Target, nucleoside 2-deoxyribosyltransferase from Candidatus Paceibacterota: MKAFFTGSPRALKDYTAEHQQIYEAISRCGFTHLSDLVIKADPVAFYEKTNDEVFCHYKDTIECLKKADVLIAEISFHSLSMGYLVEKALGMNKPVIVLHQKNLTPFFFTGIENERLQIVAYDQSNVFEVVKNSLEYALTKQDVRFDFFVSSKISQFLDLVARVKKVPRSVYLRTLIERDMQTPEMKELIEANN

Starting binder, a 122-residue nanobody: QVQLQESGGGSVQPGGSLTLSCAASGYTISDAVMGWFRQAPGKENEGVAAIFSSGGTTTYADSVKGRFTISRDNAKDTVYLRMNSLKPEDTAIYYCASFSYDEDEEIFKDYWGQGTQVTVSS

A model of the two together, with the target as the first chain:
């Protein structure tokens, strides 16, 4: 599972210890980081970069979003850029976790009604448990839409099974695939290509 | 030259209404997150409302929820803030802001207006 952890540029200087705690918590939950910029960036050097360098940073951000299984954003102050990234990630059907310090509610996100979006307060005493619980919940919401053509014979069979077994066609298909994923052969394949 | 230009500010009595407009020139707002921010004398800049590009989702600060309405007209590249039931604590300079990514030019666009004064006098 790949995680993209980011934060607003203004917060990088003020919340370095919190960012390191969140970064480590994500790793301890078994996620691979797509970027370490949030814990290695020099805030002064970042703001002194040319416009081209700043644009390259944001361009890499879009590529990280595309590769991510989950977006984690630490947001402590009003930021349209973070609002844009959250909206973009949700538009890609990515789970999103917005972390904020207990007294700094990020109002930009409170009006978004999306089951893939979590807005969660944290402090130094609970950051690991907050991150762990949020990531566990996020994994339940990463379902994706998949479409393909089937023969009329397959379609008729799916209709029959759905009627007789009293399950939606999609549930029946998911169950078949999930069962195959649990076979020793497929488990071995998955482990070897991790 | 990109410009965000606010208008519609002014003085109003408590309980009154104003509508702010933000017209973009040299810039198409259809894919942008648009927002309104305000700064009262001696206070930090705070977010007021935002409107997202997809589906027109809107968000509001708790202090203005139910009183203010943000909207957008992408054909006119204009964002509005309708402010009802105004209170003295709403007195501030109001700023329009925009953030987007241009996929063709592969750049982020982060723009701010110059601000418009709103005064609610008791």
């Amino acid at each position: 599972m790949k995680a993209f952890f980011t934060g607003s540029p203004r917060a990088l200087k003020d919340y370095t210890a919190e960012h390191q705690q969140i970064y480590e918590a994500i790793s301890r939950c078994g996620f691979t980081h797509l970027s370490d910029l949030v814990i290695k960036a020099d805030p002064v050097a970042f703001y002194e970069k040319t416009n081209d360098e700043v644009f390259c940073h944001y361009k890499d951000t879009i590529e990280c979003l595309k590769k991510a299984d989950v977006l984690i954003a630490e947001i402590s102050f009003h930021s349209l850029s973070m609002g844009y990234l959250v909206e973009k990630a949700l538009g890609m059907n990515k789970p999103v976790i917005v972390l904020h310090q207990k007294n700094l509610t990020p109002f930009f996100f409170t009006g978004i009604e999306n089951e893939r979006l979590q807005i969660v307060a944290y402090d130094q005493s609970n950051v690991f448990e907050v991150v762990k619980n949020s990531l566990e919940y996020a994994l339940t919401k990463q379902d994706v839409r998949f479409d393909f053509f089937v023969s009329s014979k397959i379609s008729q069979f799916l209709d029959l099974v759905a009627r007789v077994k009293k399950v939606p066609r999609s549930v029946y298909l998911r169950t078949l695939i999930e069962r195959d994923m649990q076979t020793p052969e497929m488990k071995e394949l998955i482990e070897a290509n991790n | 030259q990109v410009q965000l230009q606010e208008s519609g500010g002014g003085s109003v009595q408590p309980g009154g209404s104003l509508t702010l407009s933000c017209a973009a020139s040299g810039y198409t707002i259809s894919d942008a997150v648009m927002g309104w921010f305000r700064q009262a004398p001696g206070k930090e800049n705070e977010g007021v409302a935002a409107i997202f590009s997809s589906g027109g989702t809107t968000t509001y600060a708790d202090s203005v929820k139910g009183r203010f309405t943000i909207s957008r007209d992408n054909a006119k590249d204009t964002v509005y803030l309708r402010m009802n039931s105004l209170k003295p604590e709403d007195t501030a300079i109001y700023y329009c802001a925009s953030f987007s990514y241009d996929e063709d030019e592969e750049i982020f666009k982060d723009y701010w207006g110059q601000g418009t004064q709103v005064t609610v006098s008791s």

The site is mostly helical. The binder's CDR3 covers target Phe55, Tyr58, Lys59, Ile62 and Tyr84, with CDR1 also touching Tyr84. CDR2 hydrogen-bonds to target Glu87 and joins the framework against a hydrophobic patch of target Leu80, Phe107, Phe108 and Ile112. Numbering is sequential along each chain, and both chains have a Phe108.

All structures and binding effects here are computed, not measured. Each round modifies the working design, meaning the best so far, and is compared with it.

## Round 1: Glu103Lys

Note on Glu103Lys: predicted binding stays put. Reversing this CDR3 charge removes a salt bridge to target Lys88, and the lysine finds no steady partner. The bridge appears dispensable, but the substitution is not kept.

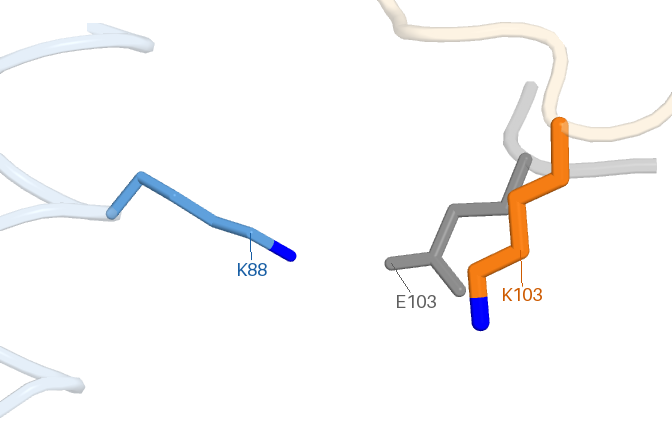
Glu103Lys beside target Lys88, with the old side chain in gray, the new in orange and the target in blue. Here and below, any dashes link polar atoms that lie close in one sampled model; some don't hold up in repeat predictions, and the text doesn't count them.

## Round 2: Ile107Lys

Ile107Lys is predicted to leave the binder about as potent at binding as the working design. Either CDR3 residue rests against target Phe55, perhaps because lysine's hydrocarbon stem can stand in for isoleucine. Ile107 stays.

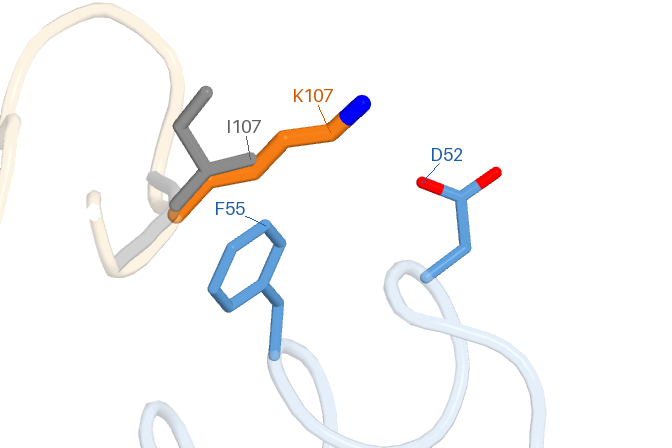
Ile107Lys with target Asp52 and Phe55.

## Round 3: Phe52Tyr and Lys109Tyr

The modelled grip of the Phe52Tyr, Lys109Tyr variant tightens. In CDR2, Tyr52 keeps the ring's contacts with target Gly83, Glu87 and Ile112, while its hydroxyl adds a hydrogen bond to the backbone of target Phe108. CDR3 position 109 has no steady contact before or after, though packing shifts elsewhere in that loop. The new bond is a plausible cause, but this round cannot separate the substitutions. Both are carried forward.

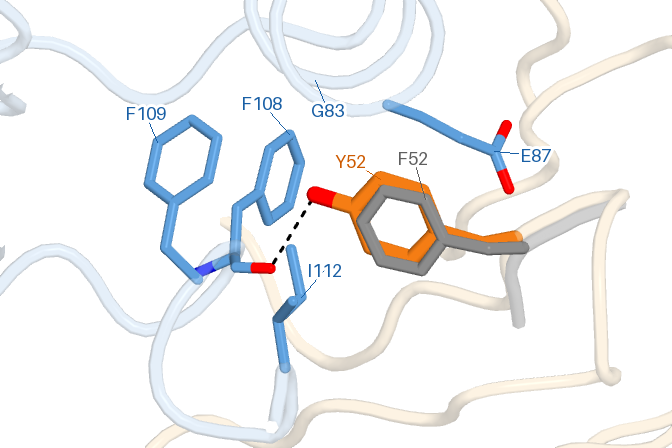
Phe52Tyr among target Gly83, Glu87, Phe108 and Ile112.

## Round 4: Tyr101Thr and Glu106Gly

Note on Tyr101Thr with Glu106Gly: predicted binding goes down sharply. In the working design's CDR3, Tyr101 spans target Phe55, Lys59, Ile62 and Tyr84, and Glu106 forms a salt bridge with Lys59. The variant cannot be placed reliably and is dropped. Loss of the ring, loss of the charge or glycine's flexibility could each contribute.

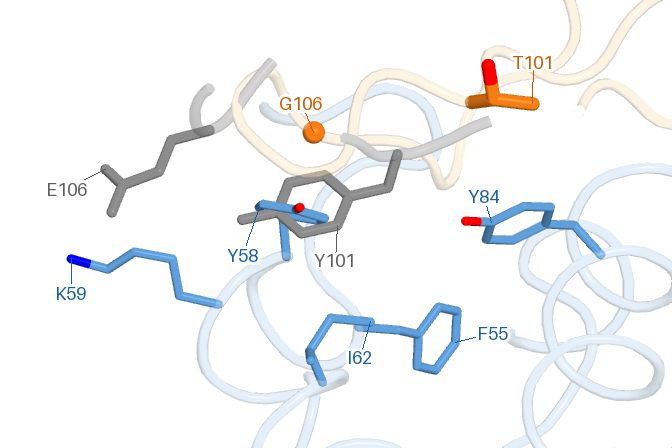
Tyr101Thr and Glu106Gly with target Phe55, Lys59, Ile62 and Tyr84.

## Round 5: Phe99Met

Phe99Met is expected to render the binder far less potent at binding. In CDR3, Phe99 sits among target Tyr58, Leu80, Ser81 and Tyr84. Methionine loses Tyr58, and binder Ser54 and Thr57 lose interactions with target Glu87 and Ile112. A flexible chain probably fills this partly aromatic pocket less well than a rigid ring. Phe99 stays.

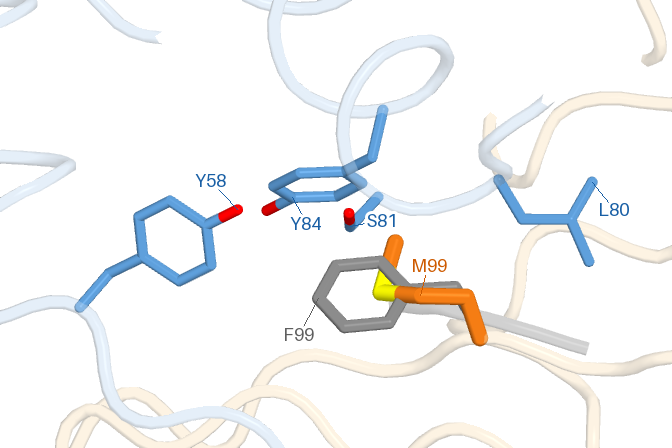
Phe99Met among target Tyr58, Leu80, Ser81 and Tyr84.

## Round 6: Phe99Leu

The computed grip of the Phe99Leu variant loosens greatly. No trustworthy bound structure emerges, so leucine's contacts are unknown. Together with methionine, it suggests that hydrophobicity alone is insufficient and that the ring's shape and reach matter. Phe99 is again retained.

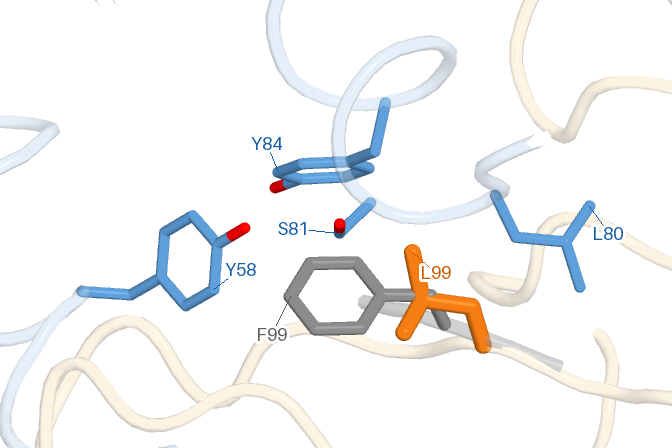
Phe99Leu with target Tyr58, Leu80, Ser81 and Tyr84.

## Round 7: Ser53Asn

Note on Ser53Asn: predicted binding goes down. This CDR2 serine hydrogen-bonds to target Glu87 through both backbone and side chain, whereas asparagine only grazes Glu87 and Tyr84. Binder Tyr101 also loses contacts. The amide may unseat the loop from Glu87, and it is not kept.

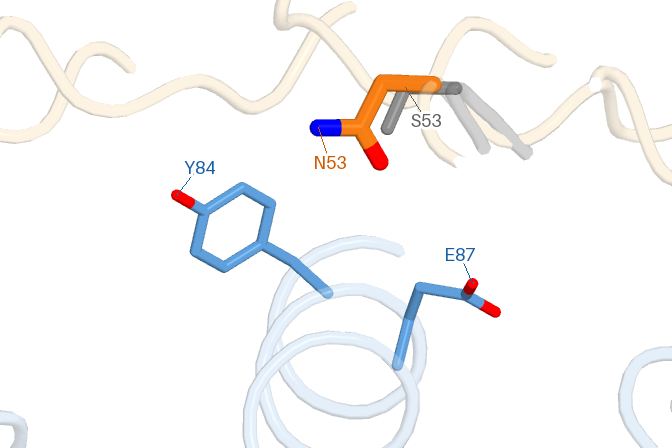
Ser53Asn beside target Tyr84 and Glu87.

## Round 8: Ala50Val

Ala50Val is predicted to render the binder more potent at binding. Alanine at this CDR2 position touches only target Phe108, while valine also reaches Leu80. Its extra methyl groups probably fill spare hydrophobic space, outweighing some lost CDR3 contact with target Phe55 and Lys59. Val50 joins the working design.

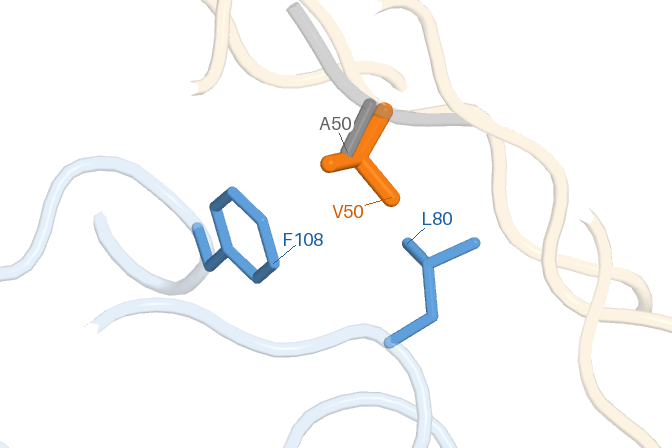
Ala50Val with target Leu80 and Phe108.

## Round 9: Thr59Glu

The modelled grip of the Thr59Glu variant loosens greatly. In CDR2, threonine hydrogen-bonds to the backbone of target Phe108, while glutamate bonds to that of Gly111 and Ile112 instead. Binder Val50 loses target Leu80, and binder Thr57 loses Ile112. The longer, charged side chain seems to make its bonds at the expense of nearby packing. Thr59 stays.

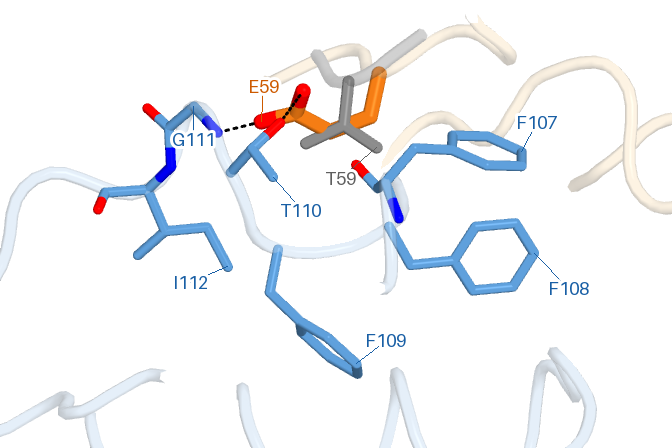
Thr59Glu along target Phe107 through Ile112.

## Round 10: Val50Ser and Glu103Tyr

Note on Val50Ser with Glu103Tyr: computed binding goes down steeply. The pair replaces the valine lying against target Leu80 and Phe108 and the glutamate now paired with target Lys66. The variant has no dependable placement and is discarded. Since position 103 tolerates lysine, suspicion falls on the polar serine in a hydrophobic patch, though neither substitution is isolated.

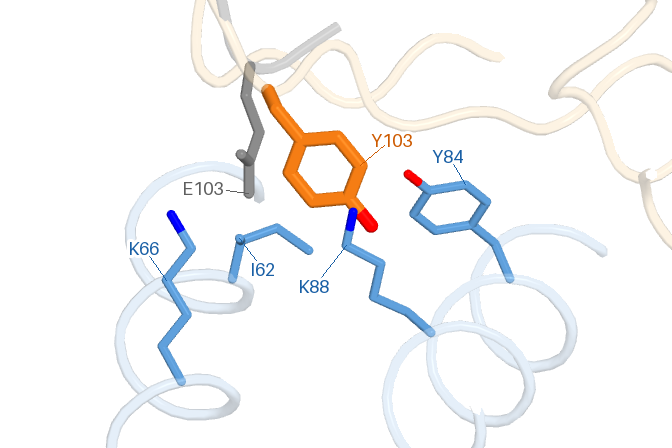
Glu103Tyr laid onto the earlier design's pose, with target Ile62, Lys66, Tyr84 and Lys88.

## Round 11: Ser54Arg

Ser54Arg is expected to leave the binder about equally potent at binding. Arginine preserves this CDR2 position's backbone hydrogen bond to target Glu87 and also leans against that residue. A bond made by the backbone may explain why the side chain matters little. Ser54 stays.

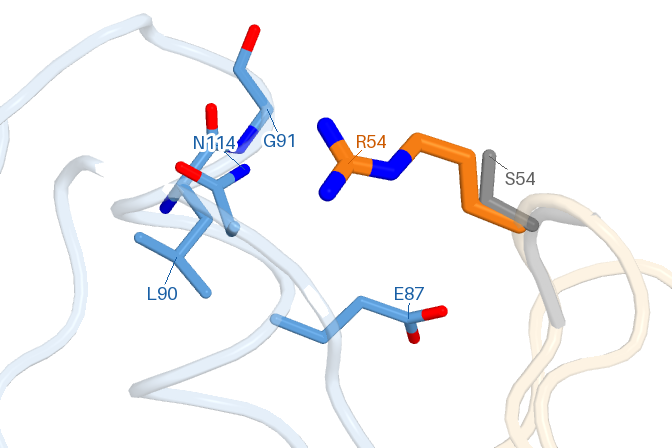
Ser54Arg with target Glu87, Leu90, Gly91 and Asn114.

## Round 12: Ser53Ile

The predicted grip of the Ser53Ile variant neither tightens nor loosens. Isoleucine gives up the side-chain hydrogen bond to target Glu87, but keeps the backbone bond and nestles against Tyr84 and Glu87. The contrast with asparagine suggests that the hydroxyl is replaceable if the loop stays seated. Ser53 remains.

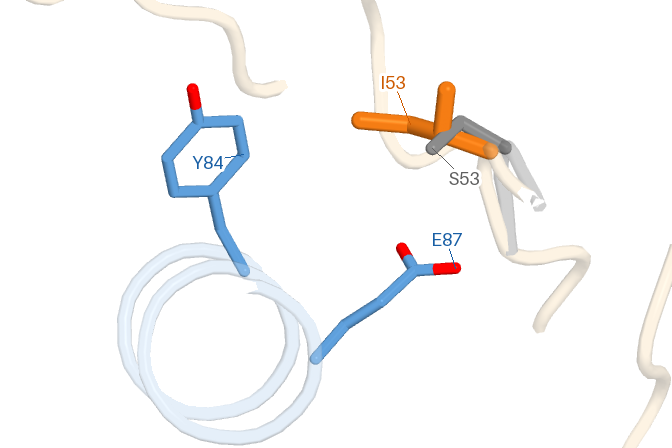
Ser53Ile beside target Tyr84 and Glu87.

## Round 13: Phe108Ser

Note on Phe108Ser in the binder's CDR3: predicted binding goes up. Phenylalanine touches target Phe55 and Tyr58, and serine keeps only Phe55. However, binder Tyr101 gains contact with target Tyr58 and Lys59, and binder Glu103 gains a salt bridge to target Lys88. Removing the bulky ring may let the loop settle more favorably. Ser108 is carried forward.

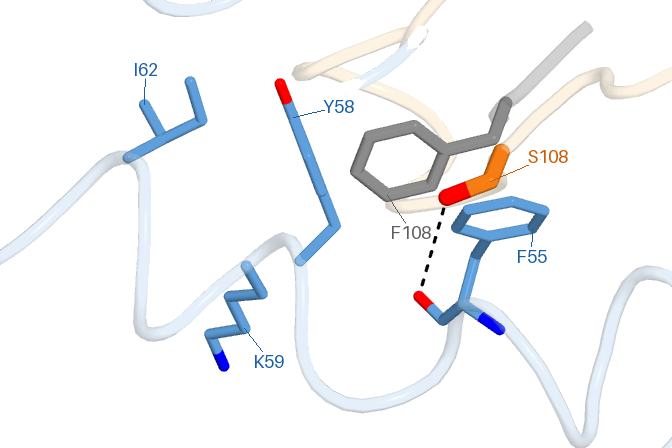
Binder Phe108Ser with target Phe55, Tyr58, Lys59 and Ile62.

## Round 14: Thr59Asn and Asp110Ile

Thr59Asn with Asp110Ile is predicted to render the binder far less potent at binding. Asparagine keeps the bond to target Phe108's backbone and adds one to Gly111, while CDR3 position 110 loses contact with target Phe55. As with Thr59Glu, binder Val50 and Thr57 lose target Leu80 and Ile112. That repetition points to position 59, although Asp110Ile may share the blame. Neither is kept.

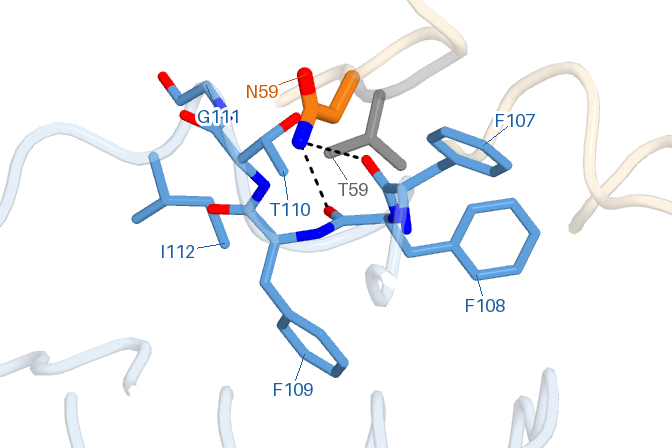
Thr59Asn along target Phe107 through Ile112.

## Round 15: Val33Leu and Tyr52Phe

The computed grip of the Val33Leu, Tyr52Phe variant loosens. In CDR1, leucine adds target Leu80 and Gly83 to valine's contact with Tyr84. Phe52 loses Gly83 and the hydrogen bond to target Phe108's backbone. This fits a useful role for the tyrosine hydroxyl, but crowding by leucine is also possible. Both are dropped.

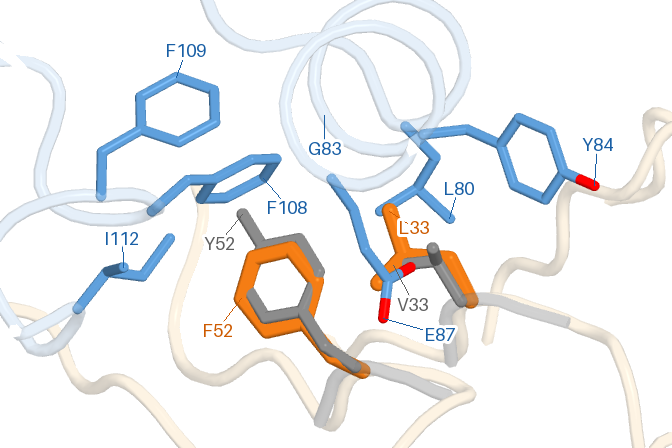
Val33Leu and Tyr52Phe with target Leu80, Gly83, Tyr84, Glu87, Phe108 and Ile112.

## The resulting design

The best design overall comes from round 13 and carries Ala50Val, Phe52Tyr, Phe108Ser and Lys109Tyr. It is predicted to bind far better than the start, with a confidently modelled interface.

Final sequence: QVQLQESGGGSVQPGGSLTLSCAASGYTISDAVMGWFRQAPGKENEGVAVIYSSGGTTTYADSVKGRFTISRDNAKDTVYLRMNSLKPEDTAIYYCASFSYDEDEEISYDYWGQGTQVTVSS

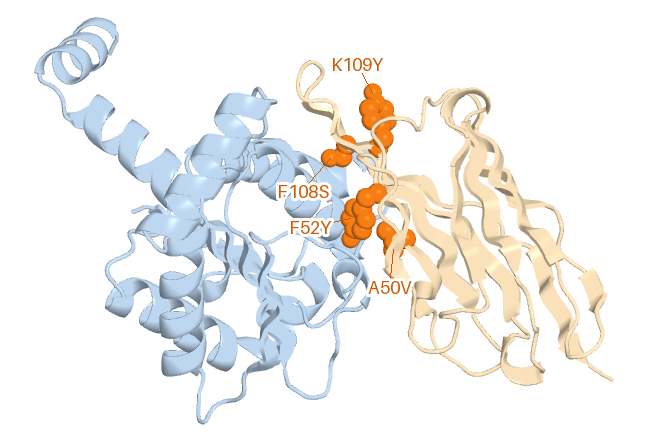
The final complex, with the target pale blue, the binder pale orange and side chains that differ from the start as orange spheres.

## What the target wants

In CDR3, the predictions favor phenylalanine at 99 against target Tyr58, Leu80 and Tyr84, and strongly disfavor methionine or leucine there. They prefer a small serine to phenylalanine at binder position 108. Tyr101 and Glu106 are best retained, though they are tested only together.

In CDR2, they favor a compact hydrophobic valine at 50 and, on evidence from paired substitutions, a tyrosine at 52 that bonds to the target backbone. Position 53 accepts serine or isoleucine, which keep its backbone bonded to target Glu87, but fares worse with asparagine. Threonine suits position 59, where larger polar residues appear to disturb neighboring packing even as they add hydrogen bonds.

Binder positions 54, 103 and 107 each accept a positive charge with little predicted effect. The modelled interface seems to rest mainly on close hydrophobic fit and well-placed hydrogen bonds involving the backbone, so substitutions that disrupt either are the ones to avoid.